Engineer: This site mixes exposed phenylalanines, leucine and proline with acidic side chains. How does a nanobody cover the greasy parts without burying a charge that has no partner? The target is a response regulator receiver protein from Cyanophyceae, and both chains are numbered sequentially, with no antibody numbering scheme.

Target: MNRIAIVDDNEAWCFALALRLQQLGYVVSSFTQPQNFLPQMDRFDVVLVDFSMPTPVYQGDMDGPEVISRVRQQLETPPILILISSFFAPDSLDQATELFPEADAVLSKQTESTELLAQIQQLLMRRI

Starting nanobody: EVQLVESGGGLVQAGGSLRLSCVASGILDPTGPLAWYRQPPGNERDWVATINDKARIYADSVKGRFTVSRDNAKNTLYLQMNSLEPEDTATYYCWDFNNRIWGQGTLVTVSS

Here is the predicted structure of the unmutated complex.
């Protein structure tokens, strides 16, 4: 389990996170647009999906929960699907997971970056 | 097909209380998350609270002061706002994650 996709429109954040994950030995691909990720969804063991401002259906864009739902609909054996939110606080993450049950975990960008990386690594290592 | 309508906004003094309602025109899945967001004048929308049938979560700025709830029989989402501060002044919107729609908003003004 070593191939990670990051789906997030914040290029600087993606680059910093990808670099640190690569230093731990993971193969990381970043996608700033969900439409570039979805055709390749079957190539990854883990997908980290950003959840920022909700996008109404009439705008045609996908938000993080919609990306996760589409991956689960189209793959019989989906990767680990992690939702990363800019606005959920770290102490709310267990409850946030209950709100978005299609995600395997919900993490917070408000978490200090070293701790966030440790949380990601723990999720990846427990899926032996 | 589903429409959301917020109500209950108005002018209130700091320290006061207000209850907002969001009524859906159609039947809502009780397992689907519903949320309150707010948009302060001249700013982006900020998340306030989210609820489904199993959990409720709140932004740090409102914890202990605001309570989100729902009445599934009435297809209505509520936001009870206590200990209001001028910084709570905003247009409040409800959001339906499953249908991916916003309501039209209700204005809350908190005066000092």
């Amino acid at each position: 389990m070593n191939r990670i996709a990051i789906v997030d429109d914040n290029e600087a954040w993606c680059f910093a996170l990808a670099l640190r994950l690569q230093q731990l030995g993971y193969v990381v691909s970043s996608f700033t647009q969900p439409q570039n990720f979805l055709p390749q969804m079957d190539r990854f063991d883990v997908v980290l999906v950003d959840f920022s401002m909700p996008t109404p259906v009439y705008q045609g864009d996908m938000d993080g929960p919609e990306v996760i739902s589409r991956v689960r609909q189209q793959l019989e054996t989906p990767p680990i699907l992690i939702l990363i939110s800019s606005f959920f606080a770290p102490d709310s993450l267990d409850q946030a997971t209950e709100l978005f049950p299609e995600a395997d975990a919900v993490l917070s960008k408000q978490t200090e970056s070293t701790e966030l990386l440790a949380q990601i690594q723990q999720l990846l290592m427990r899926r032996i | 097909e589903v429409q959301l309508v917020e109500s209950g906004g108005g002018l209130v003094q700091a320290g006061g209380s207000l209850r907002l309602s969001c009524v859906a025109s159609g039947i809502l899945d009780p397992t689907g998350p519903l949320a309150w967001y707010r948009q302060p004048p001249g700013n982006e929308r900020d998340w306030v609270a989210t609820i489904n049938d199993k959990a409720r979560i709140y932004a740090d700025s409102v914890k202990g002061r605001f309570t989100v709830s729902r009445d599934n029989a009435k297809n209505t989402l509520y936001l009870q706002m206590n200990s209001l501060e001028p910084e709570d002044t905003a247009t409040y919107y409800c959001w339906d994650f499953n249908n991916r729609i916003w309501g039209q908003g209700t204005l809350v003004t908190v005066s000092s």

Analyst: Every structure and binding effect here is computed, not measured. The nanobody's CDR2 lies against the target helix carrying Q95, A96 and L99. Its CDR3 meets target F51, P54 and F100, while framework W47 covers target F87 and F88.

Engineer: What does A55V+W95Y+F97N do? Binder A55 rests on target Q95 and L99, binder W95 on target P54, and binder F97 on target F51 and F100.

Analyst: It ranks lower than the start, with no reliable pose. Shrinking one aromatic and removing another probably costs nonpolar cover, though the three effects can't be separated.

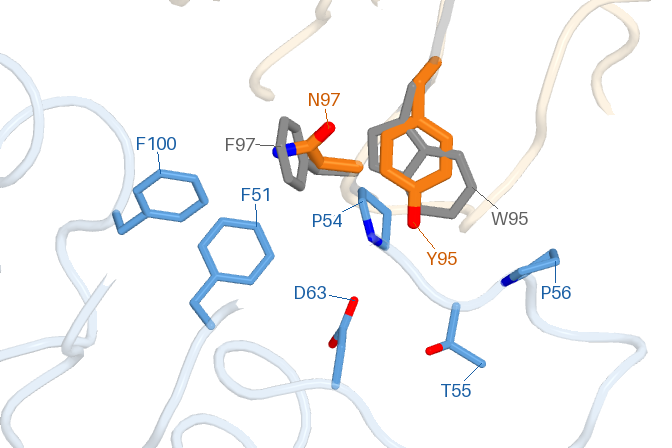
F97N and W95Y overlaid on the earlier pose near target F51, P54 and F100, with old side chains gray, new ones orange and target residues blue. Dashes in these pictures mark polar contacts in a single prediction; a bond that most other predictions lack is treated as absent in the text.

Engineer: And W95M alone, replacing the ring against target P54?

Analyst: That underperforms in silico and has no dependable placement. Proline stacks well on aromatic faces, which flexible methionine presumably can't imitate.

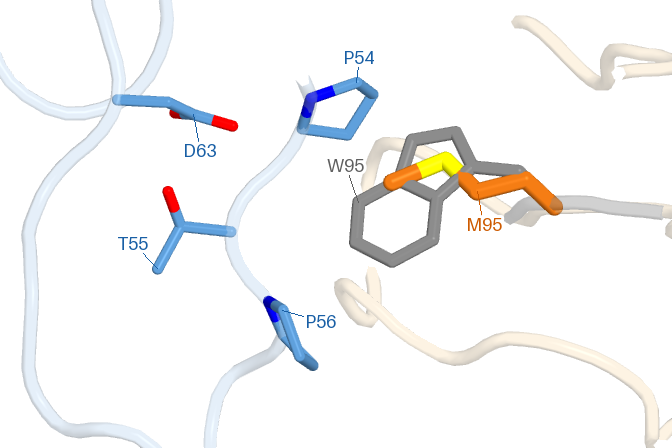
W95M overlaid on the earlier pose near target P54 and P56.

Engineer: How about I57E+F97W+N99I? Binder I57 touches target F88, Q95, A96 and L99, binder F97 sits on target F51 and F100, and binder N99 has no steady partner.

Analyst: By the model, it is less likely to bind, and its pose is uncertain. Putting glutamate into a largely nonpolar patch is one plausible cause.

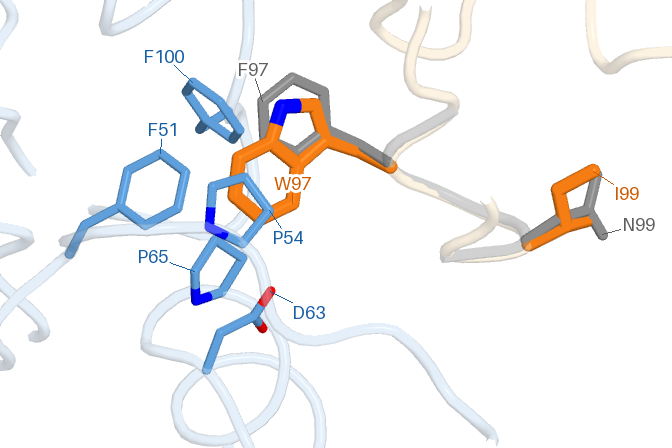
F97W and N99I overlaid on the earlier pose near target F51, P54 and F100.

Engineer: D29S+P30A+T31D changes three CDR1 residues with no lasting target contact. What happens?

Analyst: The variant ranks lower and finds no convincing pose. Contacts don't explain this, though losing proline might loosen the loop.

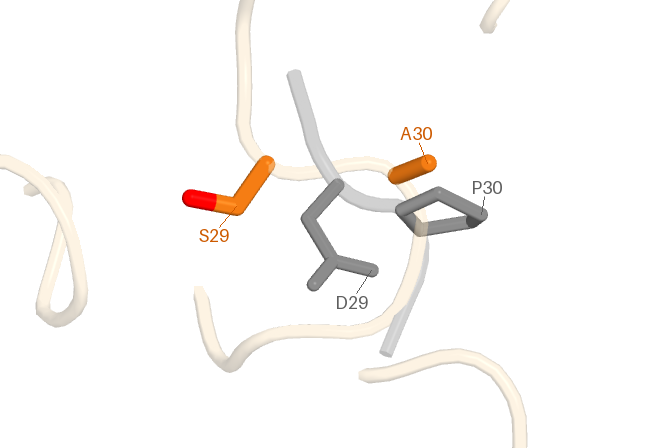
D29S and P30A, with no target residue close enough to draw.

Engineer: What about P33F, where the binder's proline lies against target F100?

Analyst: It underperforms in silico, leaving the complex poorly defined. Phenylalanine may be too bulky here, or the loop may need proline's rigidity.

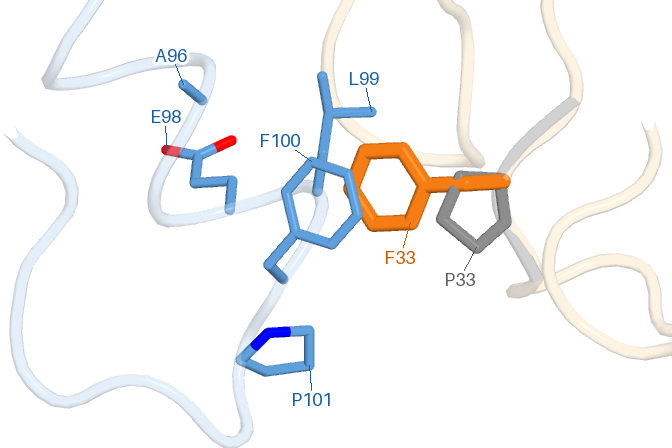
P33F overlaid on the earlier pose near target L99, F100 and P101.

Engineer: Take K54R+W95M+R100V. Binder K54 grazes target E98, binder W95 covers target P54, and binder R100 hydrogen-bonds to the backbone of target D61.

Analyst: This ranks lower, with no trustworthy pose. W95M is unfavorable by itself, so we learn little about the other two.

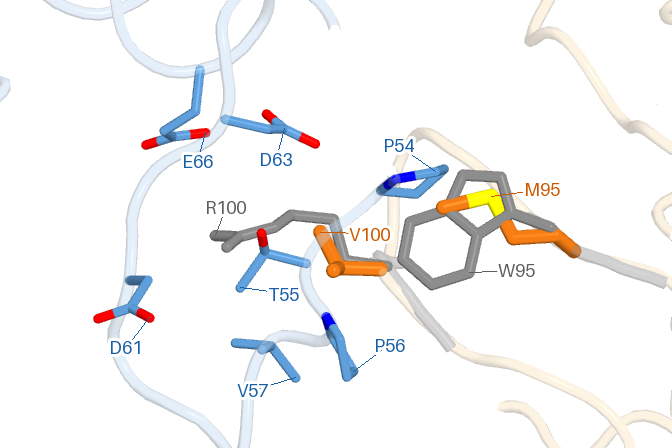
R100V and W95M overlaid on the earlier pose near target P54, D61 and D63.

Engineer: And A55F+I57V+F97Y? Binder A55 and I57 share target Q95 and L99, and binder F97 meets target F51 and F100.

Analyst: The model makes it less likely to bind and can't place it securely. Alanine to phenylalanine is the biggest size change and could crowd the helix, but it isn't isolated.

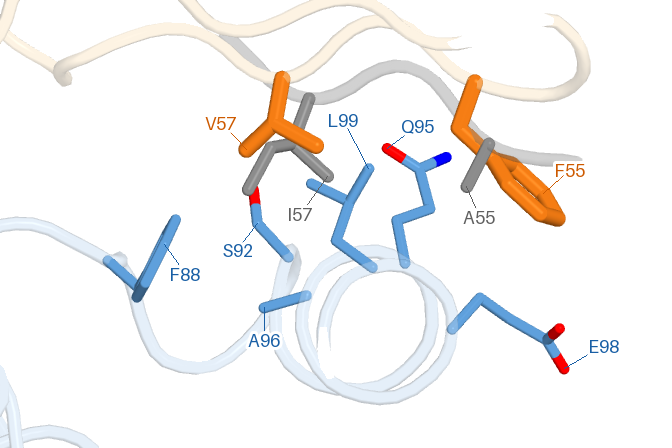
I57V and A55F near target F88, Q95 and L99.

Engineer: What does I57V do alone, trimming the side chain that touches target F88, Q95, A96 and L99?

Analyst: It ranks higher and becomes the working design. Valine keeps target F88, Q95 and L99 but gives up A96. A lost contact doesn't explain the gain, though the smaller branched residue may seat more easily. This also points to the other substitutions in the previous variant as its trouble.

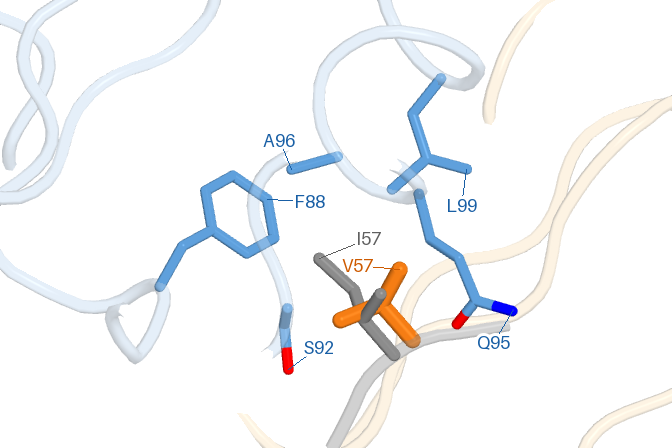
I57V near target F88, Q95, A96 and L99.

Engineer: On that background, what of N52L? Binder N52 hydrogen-bonds to the backbone of target E98 and L99, and rests against L99.

Analyst: It ranks far lower, with no credible pose. Leucine is similar in size but can't form those bonds, so it probably leaves the target's backbone groups unsatisfied.

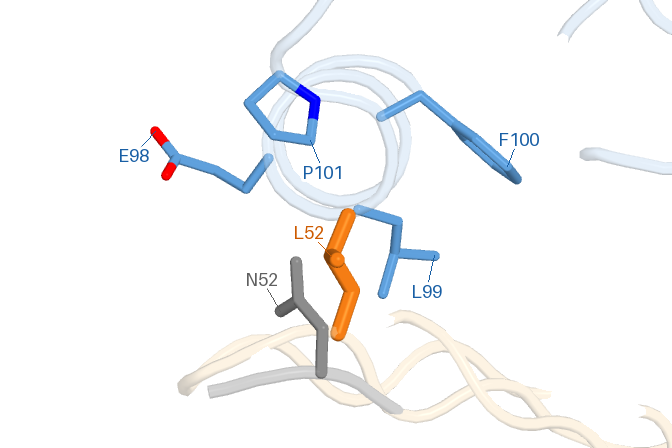
N52L overlaid on the earlier pose near target E98 and L99.

Engineer: Consider T50M+V57I+N98T. Binder T50 touches only target L99, binder V57 touches target F88, Q95 and L99, and binder N98 has no stable contact.

Analyst: This outperforms the working design in silico and replaces it. Binder M50 spans target F88, L99 and F100, the restored I57 regains target A96, and binder T98 stays unengaged. Binder Y37 picks up target M53 and binder F97 adds target P54, while binder N52 loses its bond to target L99. Methionine plausibly fills a greasy hollow beyond threonine's reach, though the credit belongs to the set.

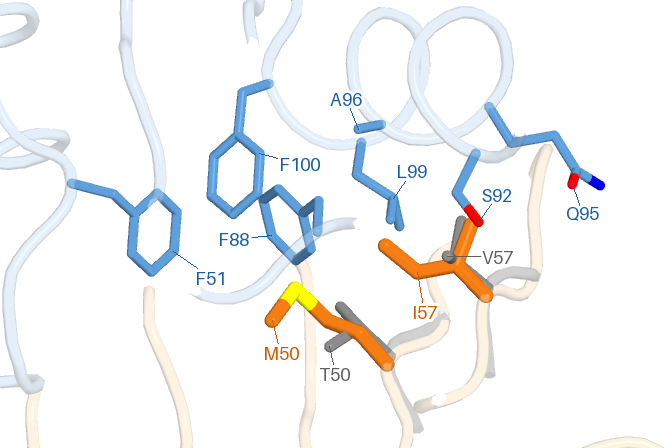
V57I and T50M near target F51, F88, L99 and F100.

Engineer: Binder F97 now contacts target F51, P54, P65 and F100. How does F97I fare?

Analyst: It is far less likely to bind, by the model, and no firm pose emerges. Hydrophobicity alone seems insufficient, as this cluster of rings appears to suit a flat aromatic partner.

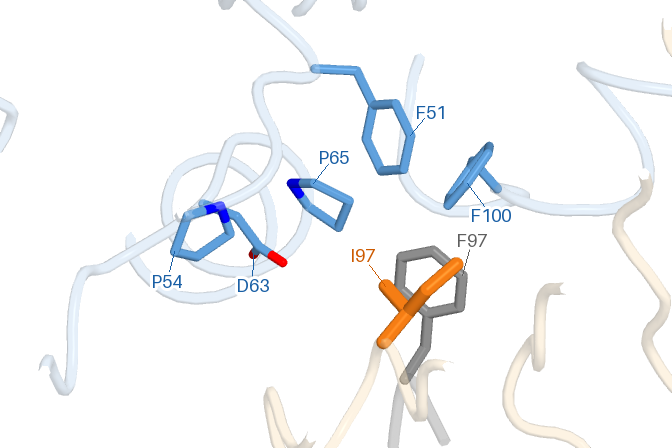
F97I near target F51, P54, P65 and F100.

Engineer: And N52I+R56T+N99L? Binder N52 bonds to the backbone of target E98, while binder R56 and N99 just brush target Q95 and V57, respectively.

Analyst: It underperforms badly in silico, with the pose unresolved. That fits N52L, since isoleucine can't make the backbone bond either, but the other substitutions may contribute.

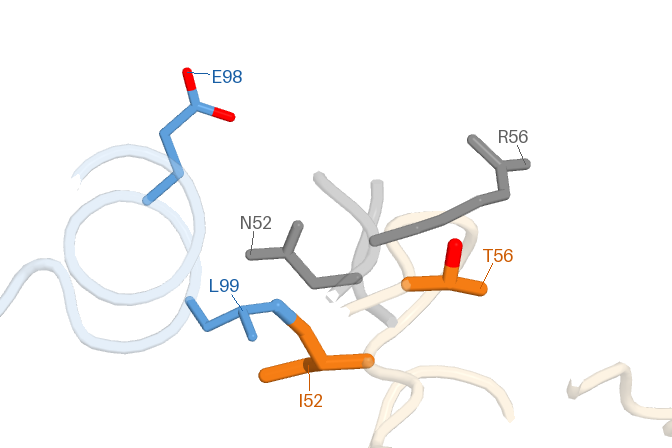
N52I and R56T near target E98 and L99.

Engineer: What about N52R+I57V+F97Y? These replace the binder's bond to target E98, its isoleucine against the helix, and its ring among target F51, P54, P65 and F100.

Analyst: It ranks lower. Binder R52 bonds to the backbone of target L99 instead and touches target P101. Binder V57 loses target A96, and binder Y97 keeps only target F51. Binder K63 gains a hydrogen bond to target S92, but binder A55 leaves target Q95. Thinner packing probably outweighs the new contacts.

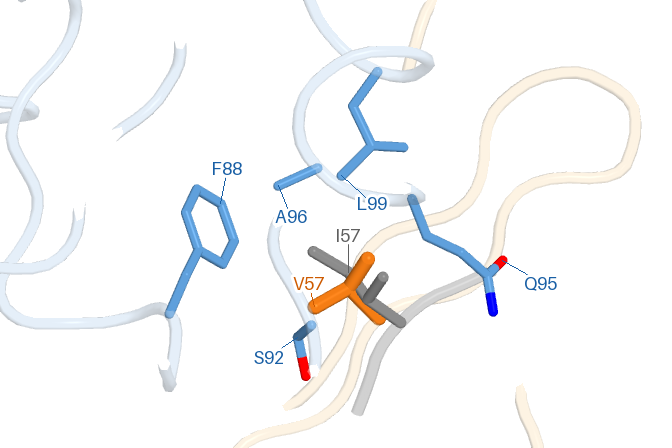
I57V near target F88, Q95, A96 and L99.

Engineer: Same positions, same starting contacts: N52Q+I57Q+F97Y?

Analyst: This one ranks far lower and lacks a reliable placement. Glutamine keeps the amide at binder position 52 but may overreach, and at 57 it brings polarity to a greasy patch.

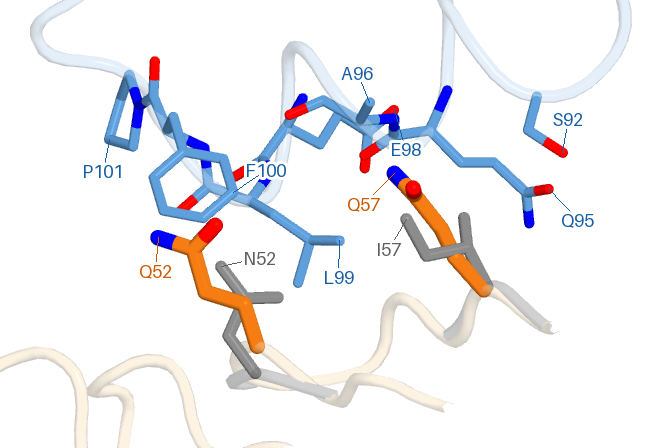
I57Q and N52Q overlaid on the earlier pose near target Q95, E98 and L99.

Engineer: How does F97T+N99D+R100Q do? Binder F97 sits in the ring cluster and binder N99 skims target V57. Binder R100 now bonds to the backbone of target T55 and V57 and forms salt bridges with target D63 and E66.

Analyst: By the model, binding is much less likely, and the pose is undetermined. The ring and the positive charge both go, and an acid arrives near an acidic patch. Any of these could hurt.

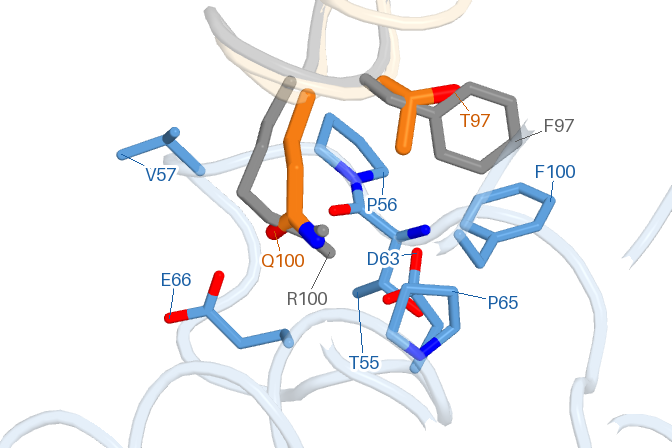
R100Q and F97T overlaid on the earlier pose near target D63, E66 and F100.

Engineer: And P33R+I51L+F97M? Binder P33 lies on target L99 and F100, binder I51 hardly reaches target L99, and binder F97 occupies the ring cluster.

Analyst: It underperforms in silico. Binder R33 keeps both partners, adding a bond to the backbone of target L99 and a salt bridge to target E102. Binder L51 stays marginal, and binder K63 bonds to target S92. However, binder M97 only grazes target F51, D63 and P65, while binder M50 and R100 stop packing against target F88 and E66, respectively. Again, polar gains apparently don't repay lost packing.

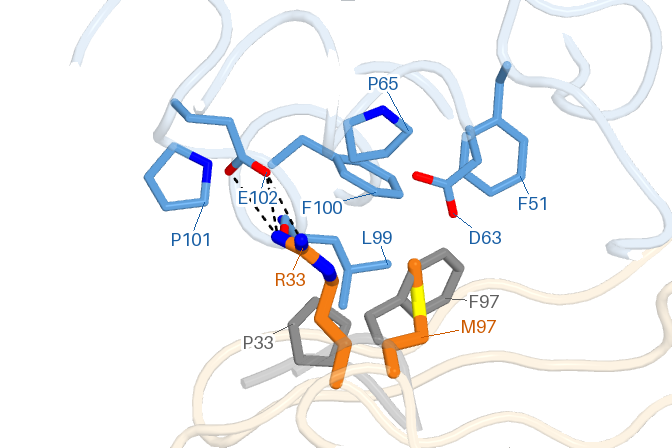
P33R and F97M near target F51, L99, F100 and E102.

Engineer: What of D29P+Y58L+F97Y? Binder D29 and Y58 have no steady contacts, and binder F97 touches target F51, P54, P65 and F100.

Analyst: It ranks higher and is the new working design. Binder Y97 holds target F51, P65 and F100 but drops P54, and binder I57 adds target S92. Binder P29 and L58 make no steady contact. Tyrosine can evidently fit, but the contacts don't clearly explain the gain; proline might stiffen CDR1.

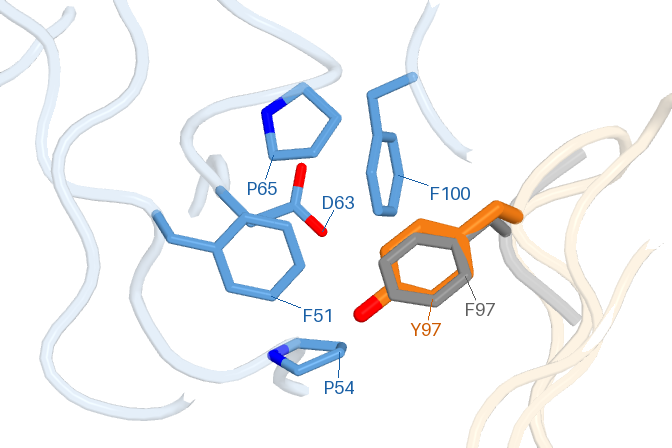
F97Y near target F51, P54, P65 and F100.

Engineer: And W95L, where the binder's tryptophan still rests on target P54?

Analyst: It ranks far lower. Leucine still touches target P54, and binder Y97 gains packing and a hydrogen bond with target D63, but binder M50 loses target F51 and F88. Tryptophan's bulk may therefore support the surrounding interface, which would also fit W95M.

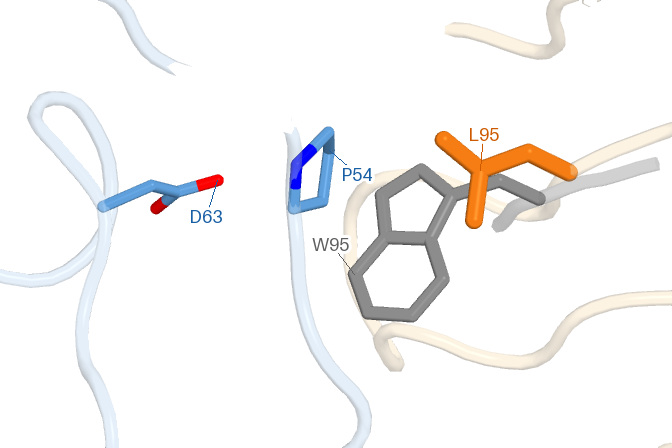
W95L near target P54 and D63.

Engineer: Which design comes out best overall?

Analyst: The one carrying D29P+T50M+Y58L+F97Y+N98T, with binder position 57 back to isoleucine. It ranks far higher than the start and has a confidently predicted interface.

Best design: EVQLVESGGGLVQAGGSLRLSCVASGILPPTGPLAWYRQPPGNERDWVAMINDKARILADSVKGRFTVSRDNAKNTLYLQMNSLEPEDTATYYCWDYTNRIWGQGTLVTVSS

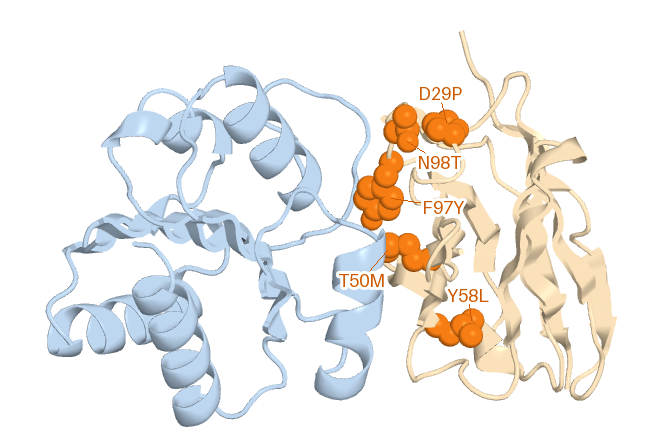
The final complex, with the target pale blue, the binder pale orange and side chains that differ from the start as orange spheres.

Engineer: So what does this target want from a binder?

Analyst: The predictions favor continuous nonpolar cover. On the binder, that means tryptophan at 95 over target P54, and phenylalanine or tyrosine at 97 against target F51, P65 and F100. Binder M50 reaches target F51, F88, L99 and F100, though its benefit is never isolated. Binder position 57 suits isoleucine or valine, with compact P33 and A55 flanking target L99. Framework Y37 and W47, never varied, cover target M53, F87 and F88.

The favored polar anchors are binder N52, bonding to the backbone of target E98, and binder R100, paired with target D63 and E66, although arginine is only replaced in combinations. The predictions argue against nonaromatic residues at binder positions 95 and 97, aliphatic ones at 52, phenylalanine at 33 and, less certainly, polar ones at 57. They also discourage trading central packing for extra polar bonds at the rim.